The target is a DUF4398 domain-containing protein from Gammaproteobacteria. Its binding site is a long, mostly helical surface on which hydrophobic side chains are interspersed with polar and charged ones. The starting design is a 64-residue minibinder that lays two helices along this surface. All structures described here are computer models, and all effects on binding are predicted from them rather than measured.

Target sequence: MSRKSPGSLIAMICLLSACGQAAAPPGPEMARLQQSVLQKQEELLQIHLDLDSAALEIAEAEQMAQSGNCSGAEFHAAESYRMLRKADDSILELGTELQALFNLDSGRSGRK

Starting binder sequence: DEEMQELAKDIQEAWEELSKAMSEFEEAGGDIEDLKEIISKAKKALEQLMEAIGPLQAYLSSLV

Predicted starting complex, target first:
């Protein structure tokens, strides 16, 4: 009898036991939470890009105002405002999703 | 779960700061100085929110 040849059965049992004794897979709730958090990270990145663009536009507006180009300054300030409005809409939507995710009381007084 | 609650608290605090900055935006006109201040506040709060969510994502990934 070769040493550890009966170990094929024992190794199979150990492999099954290790796989079967691994932590139970997360329930559907935890998997959904993980997926939601990943999606929120992408949404946050998108909002950050919009805020970066708004910052660039307002810096351009300031530069044009300092050099006396008032219509250029107004154009870029309006572009910055538009990007801020886009970000605001996204932030409002994100806020309702975060409150639902964590079930925090502060969201209860919101829109409903 | 204590770690989850602490991460959620950090996220809510950052979100509240972001919401406050955006409320100032809704009240502001199109003035360049007002928009600069609002953008700065919103970026800081958003960056804090992104930093709070990163550890939460890592924690949840360790559970899956």

## Variant 1: M22R

The change M22R replaces a methionine on the binder's first helix that rests against target D88 and I91. The variant underperforms the starting design in silico. The arginine forms a salt bridge with D88 and touches target I91 and L92, but binder W15 loses target L98. The new charge pair may not make up for disturbed packing.

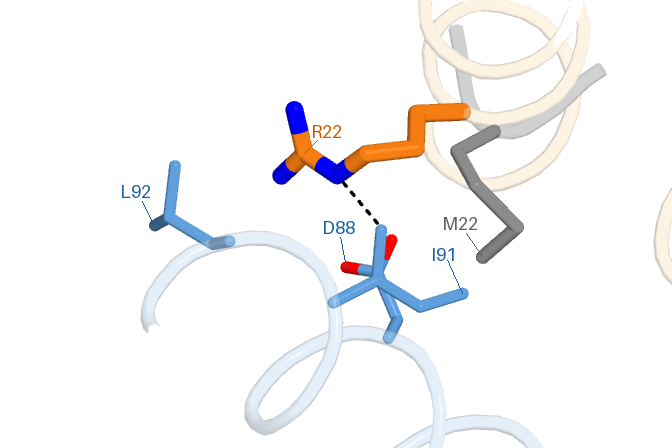
M22R beside target D88, I91 and L92, with the old side chain in gray, the new one in orange and target residues in blue. Dashes in these pictures mark polar contacts in a single prediction; only those that persist from model to model count as bonds in the text.

## Variant 2: M4F and F25D

These changes lie at opposite ends of the first helix, where M4 touches target L33 and F25 lies against target Y81, L84, R85 and D88. The modelled interaction gets much weaker. The binder adopts a different pose, with F4 on target G95 and Q99 and D25 near the like charge of target E74. Burying an aspartate in place of a ring is probably unfavorable, although M4F may contribute.

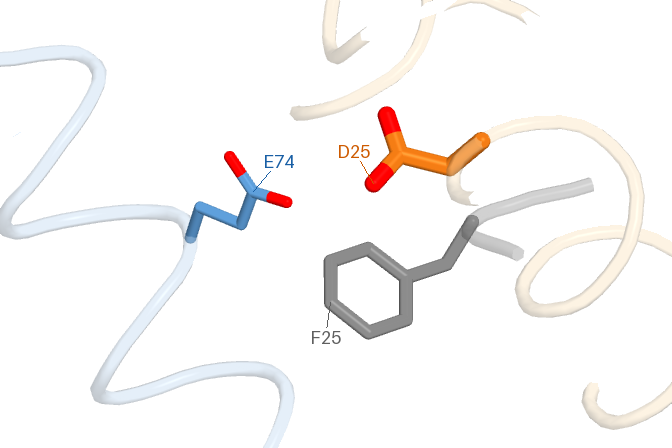
F25D with target E74.

## Variant 3: L35I

On the second helix, L35I alters a leucine that spans target I58 and Y81. The change is expected to hurt. Isoleucine keeps only I58, which suggests that branching nearer the backbone leaves it less able to bridge the two target helices.

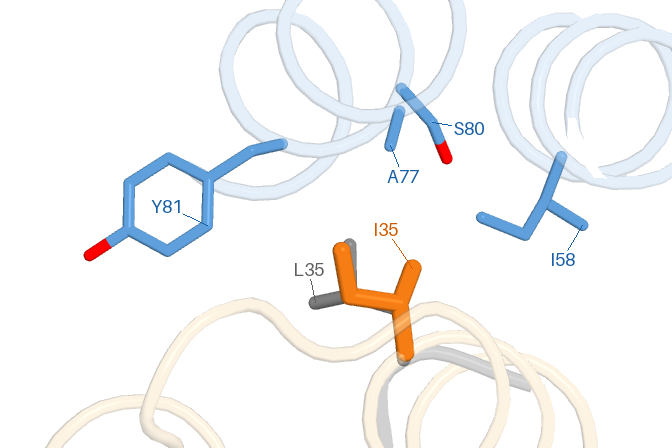
L35I among target I58, A77, S80 and Y81.

## Variant 4: L18I and A42I

Isoleucine replaces both binder L18, which touches target I91, and binder A42, which touches target L51. This variant underperforms badly in silico. The binder cannot be placed reliably, so there are no new contacts to interpret, though crowding at position 42 is one possibility.

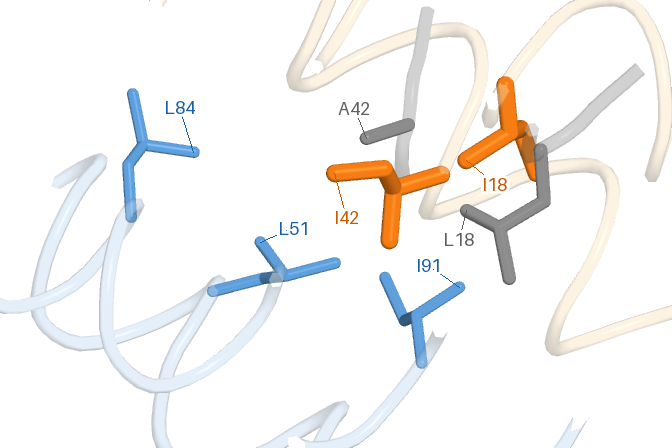
A42I and L18I laid onto the earlier pose, with target L51, L84 and I91.

## Variant 5: F25L and I53V

F25L shrinks the side chain facing target Y81, L84, R85 and D88, while I53V trims the one facing target Q41 and L44. The modelled interaction becomes much stronger, and this variant replaces the starting design as the running best. L25 keeps all but D88, V53 keeps both partners, and binder E26 no longer sits near the like charge of D88. Easier packing and less repulsion may explain the gain, but neither change is tested alone.

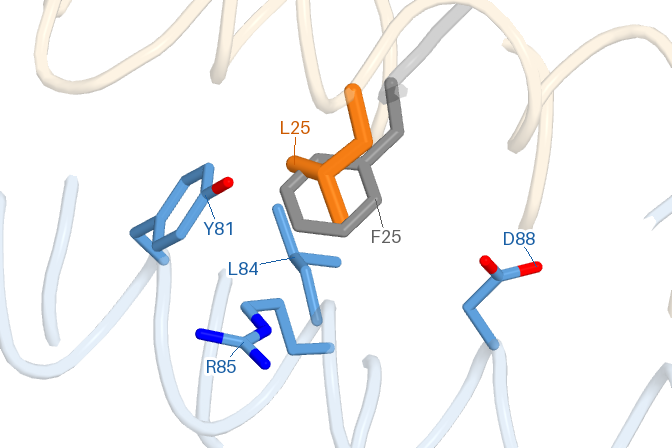
F25L against target Y81, L84, R85 and D88.

## Variant 6: A42T and K43R

Binder A42 and K43, here changed to threonine and arginine, both touch target L51, and the lysine also forms a salt bridge with target D52. Together the changes are expected to hurt considerably. T42 still meets L51 and R43 keeps only the salt bridge, while the pose shifts. A branched residue at 42 may push the helices apart, though the arginine could share responsibility.

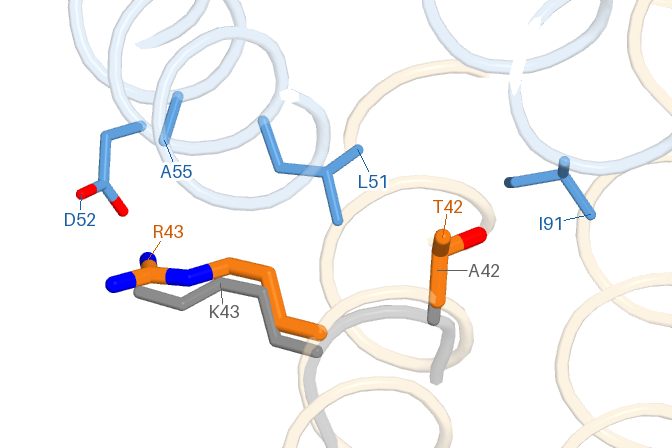
K43R and A42T near target L51, D52, A55 and I91.

## Variant 7: L18Q and S23D

L18Q places an amide where leucine meets target I91, and S23D places an acid where serine meets target R111. The result falls far short of the running best in silico. Q18 still touches I91, but binder W15 no longer does, and D23 finds no stable partner. A plausible cost is poorer hydrophobic cover for I91.

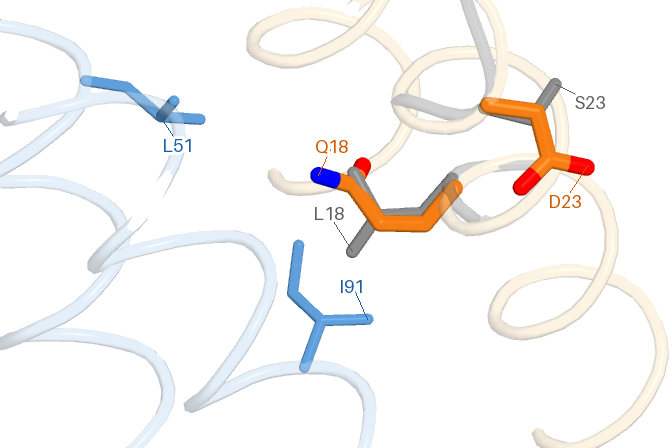
L18Q and S23D with target L51 and I91.

## Variant 8: K36R and L49A

K36R alters a lysine that lies on target I58 and pairs with target E62, and L49A shortens a leucine touching target L44. A much weaker modelled interaction follows. No dependable pose emerges, so the appealing explanation, a cavity left beside L44, remains a conjecture.

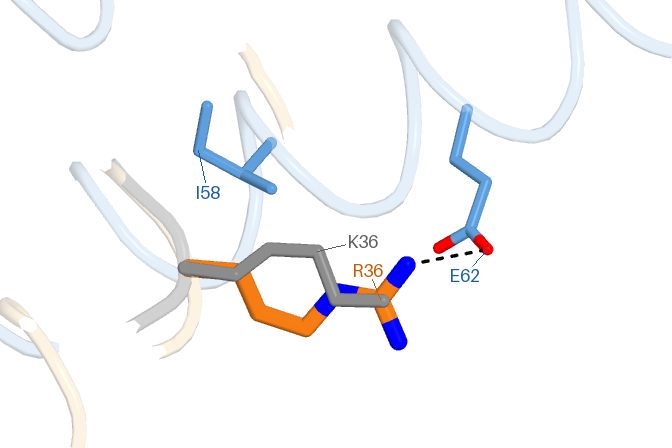
K36R with target I58 and E62.

## Variant 9: Q57L

Q57L exchanges a glutamine lying against target V37 and L38 for leucine. The variant outperforms the running best in silico and takes its place. Leucine keeps both contacts, and binder S61 gains a hydrogen bond to target Q34. A nonpolar side chain probably suits these two aliphatic partners better than an amide, which must shed water to be buried.

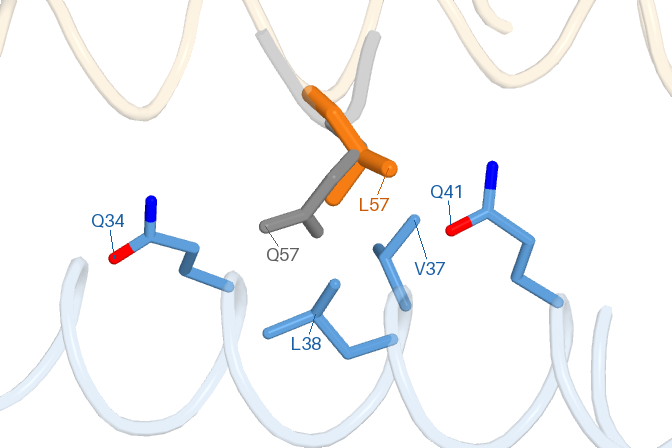
Q57L among target Q34, V37, L38 and Q41.

## Variant 10: A8Q and K43M

A8Q enlarges an alanine touching target F102, and K43M replaces the lysine that contacts target L51 and pairs with D52. Predicted binding is essentially unchanged, and neither change is kept. Q8 stays on F102 and M43 spreads across target H48, L51 and D52, while binder M4, Q12 and A42 lose contacts. Gains and losses may cancel.

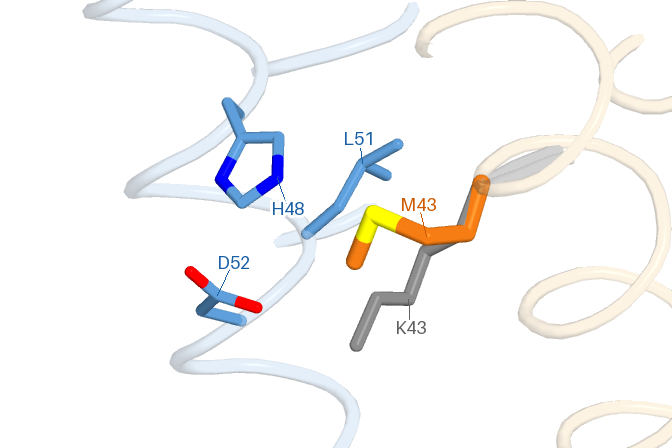
K43M beside target H48, L51 and D52.

## Variant 11: A42I and L56V

A42I, facing target L51, is now combined with L56V, which shortens a leucine between target V37 and F102. The modelled interaction weakens sharply, and the binder's placement becomes uncertain. This echoes the earlier A42I variant and is consistent with limited room at 42, but valine may also be too short at 56.

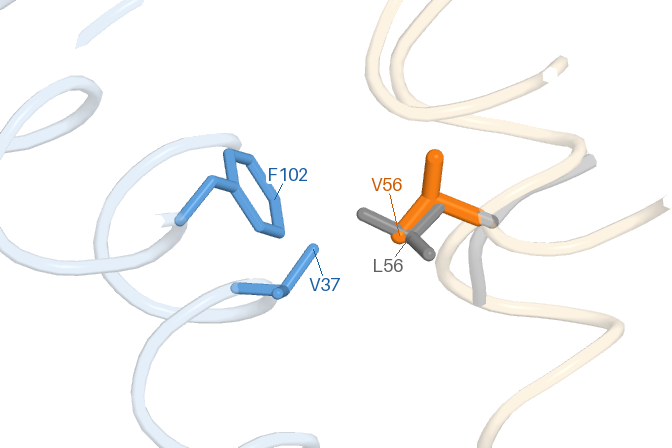
L56V laid onto the earlier pose, with target V37 and F102.

## Variant 12: K9T and E26D

K9T affects a lysine with no lasting target contact, and E26D a glutamate that only grazes target Y81 and R85. The variant performs on a par with the running best in silico and is not carried forward. D26 forms a salt bridge with R85, perhaps too exposed to water to add much.

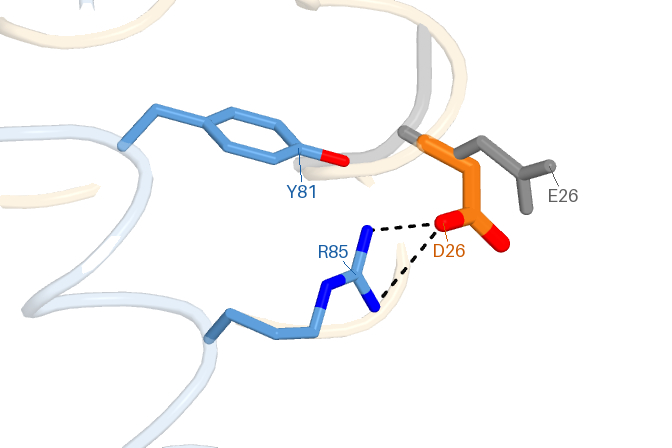
E26D near target Y81 and R85.

## Variant 13: L49G and L56I

L49G removes the side chain touching target L44, while L56I reshapes the one between target V37 and F102. The pair is expected to hurt greatly. G49 loses L44, I56 retains only F102, and the pose shifts, loosening contacts along the first helix. Lost packing and glycine's tendency to destabilize helices are both likely contributors.

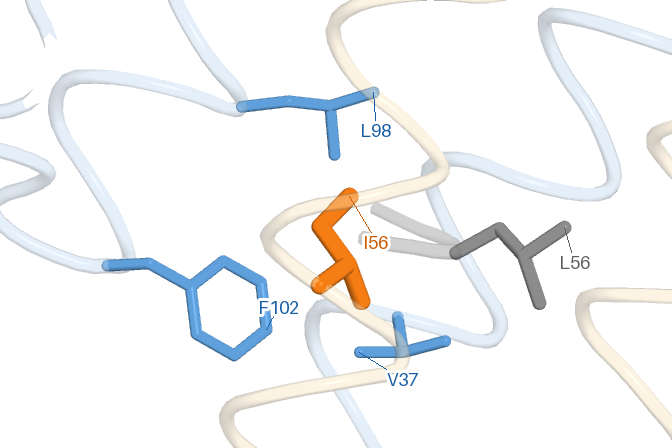
L56I with target V37, L98 and F102.

## Variant 14: L60W and S61L

Near the binder's C-terminus, L60W enlarges a leucine set against target L33, Q34 and V37, and S61L replaces a serine hydrogen-bonded to Q34. In silico, the variant underperforms by a wide margin. W60 meets target M30 instead, and L61 has no consistent partner. The indole seems too large for the leucine's niche, and the missing hydrogen bond may add to the cost.

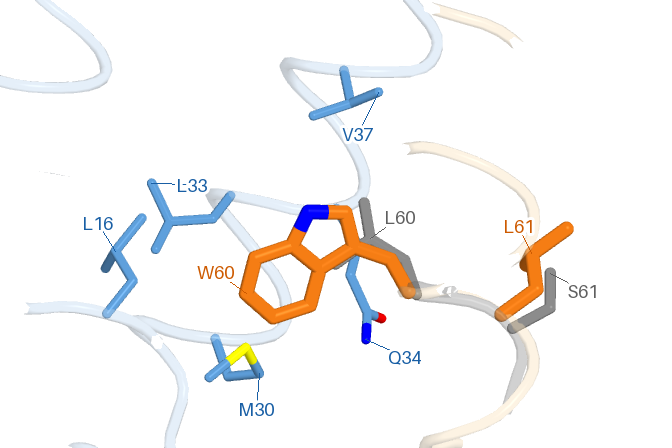
L60W and S61L with target L16, M30, L33, Q34 and V37.

## Variant 15: I11V and K43M

I11V trims an isoleucine touching target L98, and K43M again replaces the lysine at target L51 and D52. The combination is expected to help and becomes the running best. V11 keeps L98, and M43 covers target H48, L51 and D52. Binder M4 now reaches target F102, whose backbone gains a hydrogen bond with binder Q5. The smaller valine may let the first helix settle closer, although its effect is not separated from that of K43M.

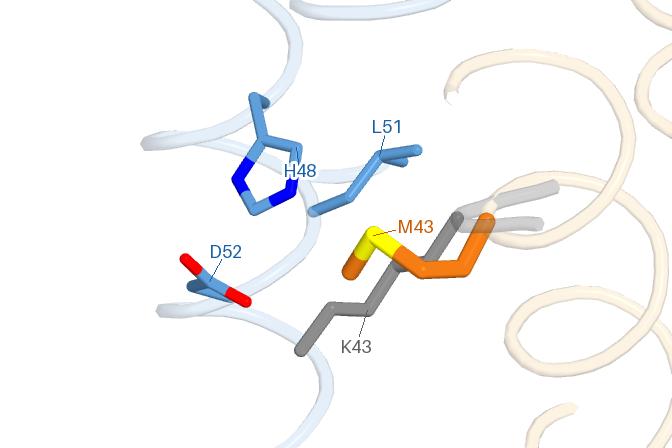
K43M against target H48, L51 and D52.

## Variant 16: M43K and L46N

M43K restores lysine where methionine covers target H48, L51 and D52, and L46N replaces a leucine touching target L44, I47, H48 and L51. The modelled interaction stays about as strong, so the running best stands. K43 regains its salt bridge with D52, while N46 keeps L51 and hydrogen-bonds to the backbone of L44. These polar contacts may offset the lost packing.

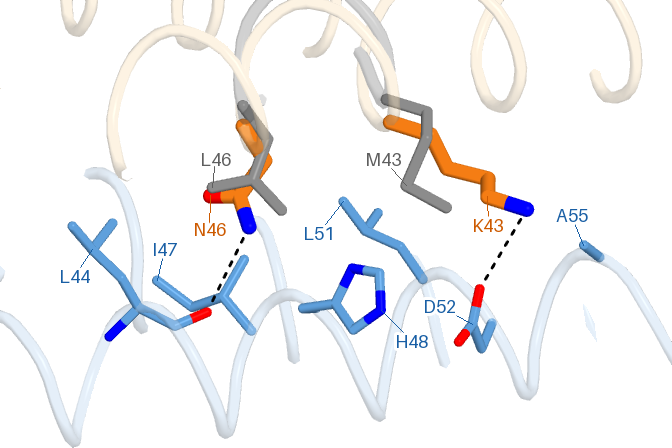
L46N and M43K among target L44, I47, H48, L51, D52 and A55.

## The resulting design

The best design overall is variant 15, which carries I11V, F25L, K43M, I53V and Q57L. It far outperforms the starting design in silico, and its interface is predicted with confidence.

Final binder sequence: DEEMQELAKDVQEAWEELSKAMSELEEAGGDIEDLKEIISKAMKALEQLMEAVGPLLAYLSSLV

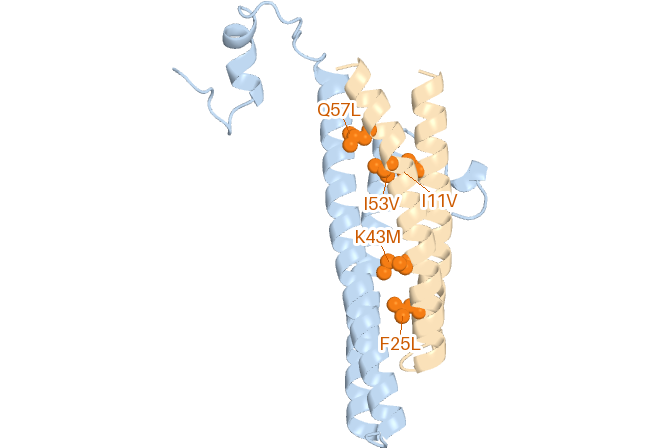
The whole final complex, with the target in pale blue, the binder in pale orange and side chains that differ from the start as orange spheres.

For this target, the predictions favor a continuous face of moderately sized hydrophobic side chains. On the binder's first helix, that means valine at 11 against target L98, leucine at 18 and methionine at 22 around target I91, and leucine at 25 against target Y81 and L84. On the second, it means leucine at 35 bridging target I58 and Y81, leucine at 49 and valine at 53 on target L44, and leucines at 56, 57 and 60 around target V37. Only the preferences at 22, 35 and 57 rest on single changes. Binder position 43 accommodates methionine or lysine, and 46 tolerates asparagine alongside that lysine.

The predictions disfavor arginine at binder position 22 and isoleucine at 35. Paired changes also argue, less directly, against aspartate at 25, enlarging A42, truncating L49, tryptophan at 60, and replacing the leucines at 18 or 56. Added salt bridges bring no predicted gain in these variants, whereas well-fitted nonpolar side chains feature in every improvement.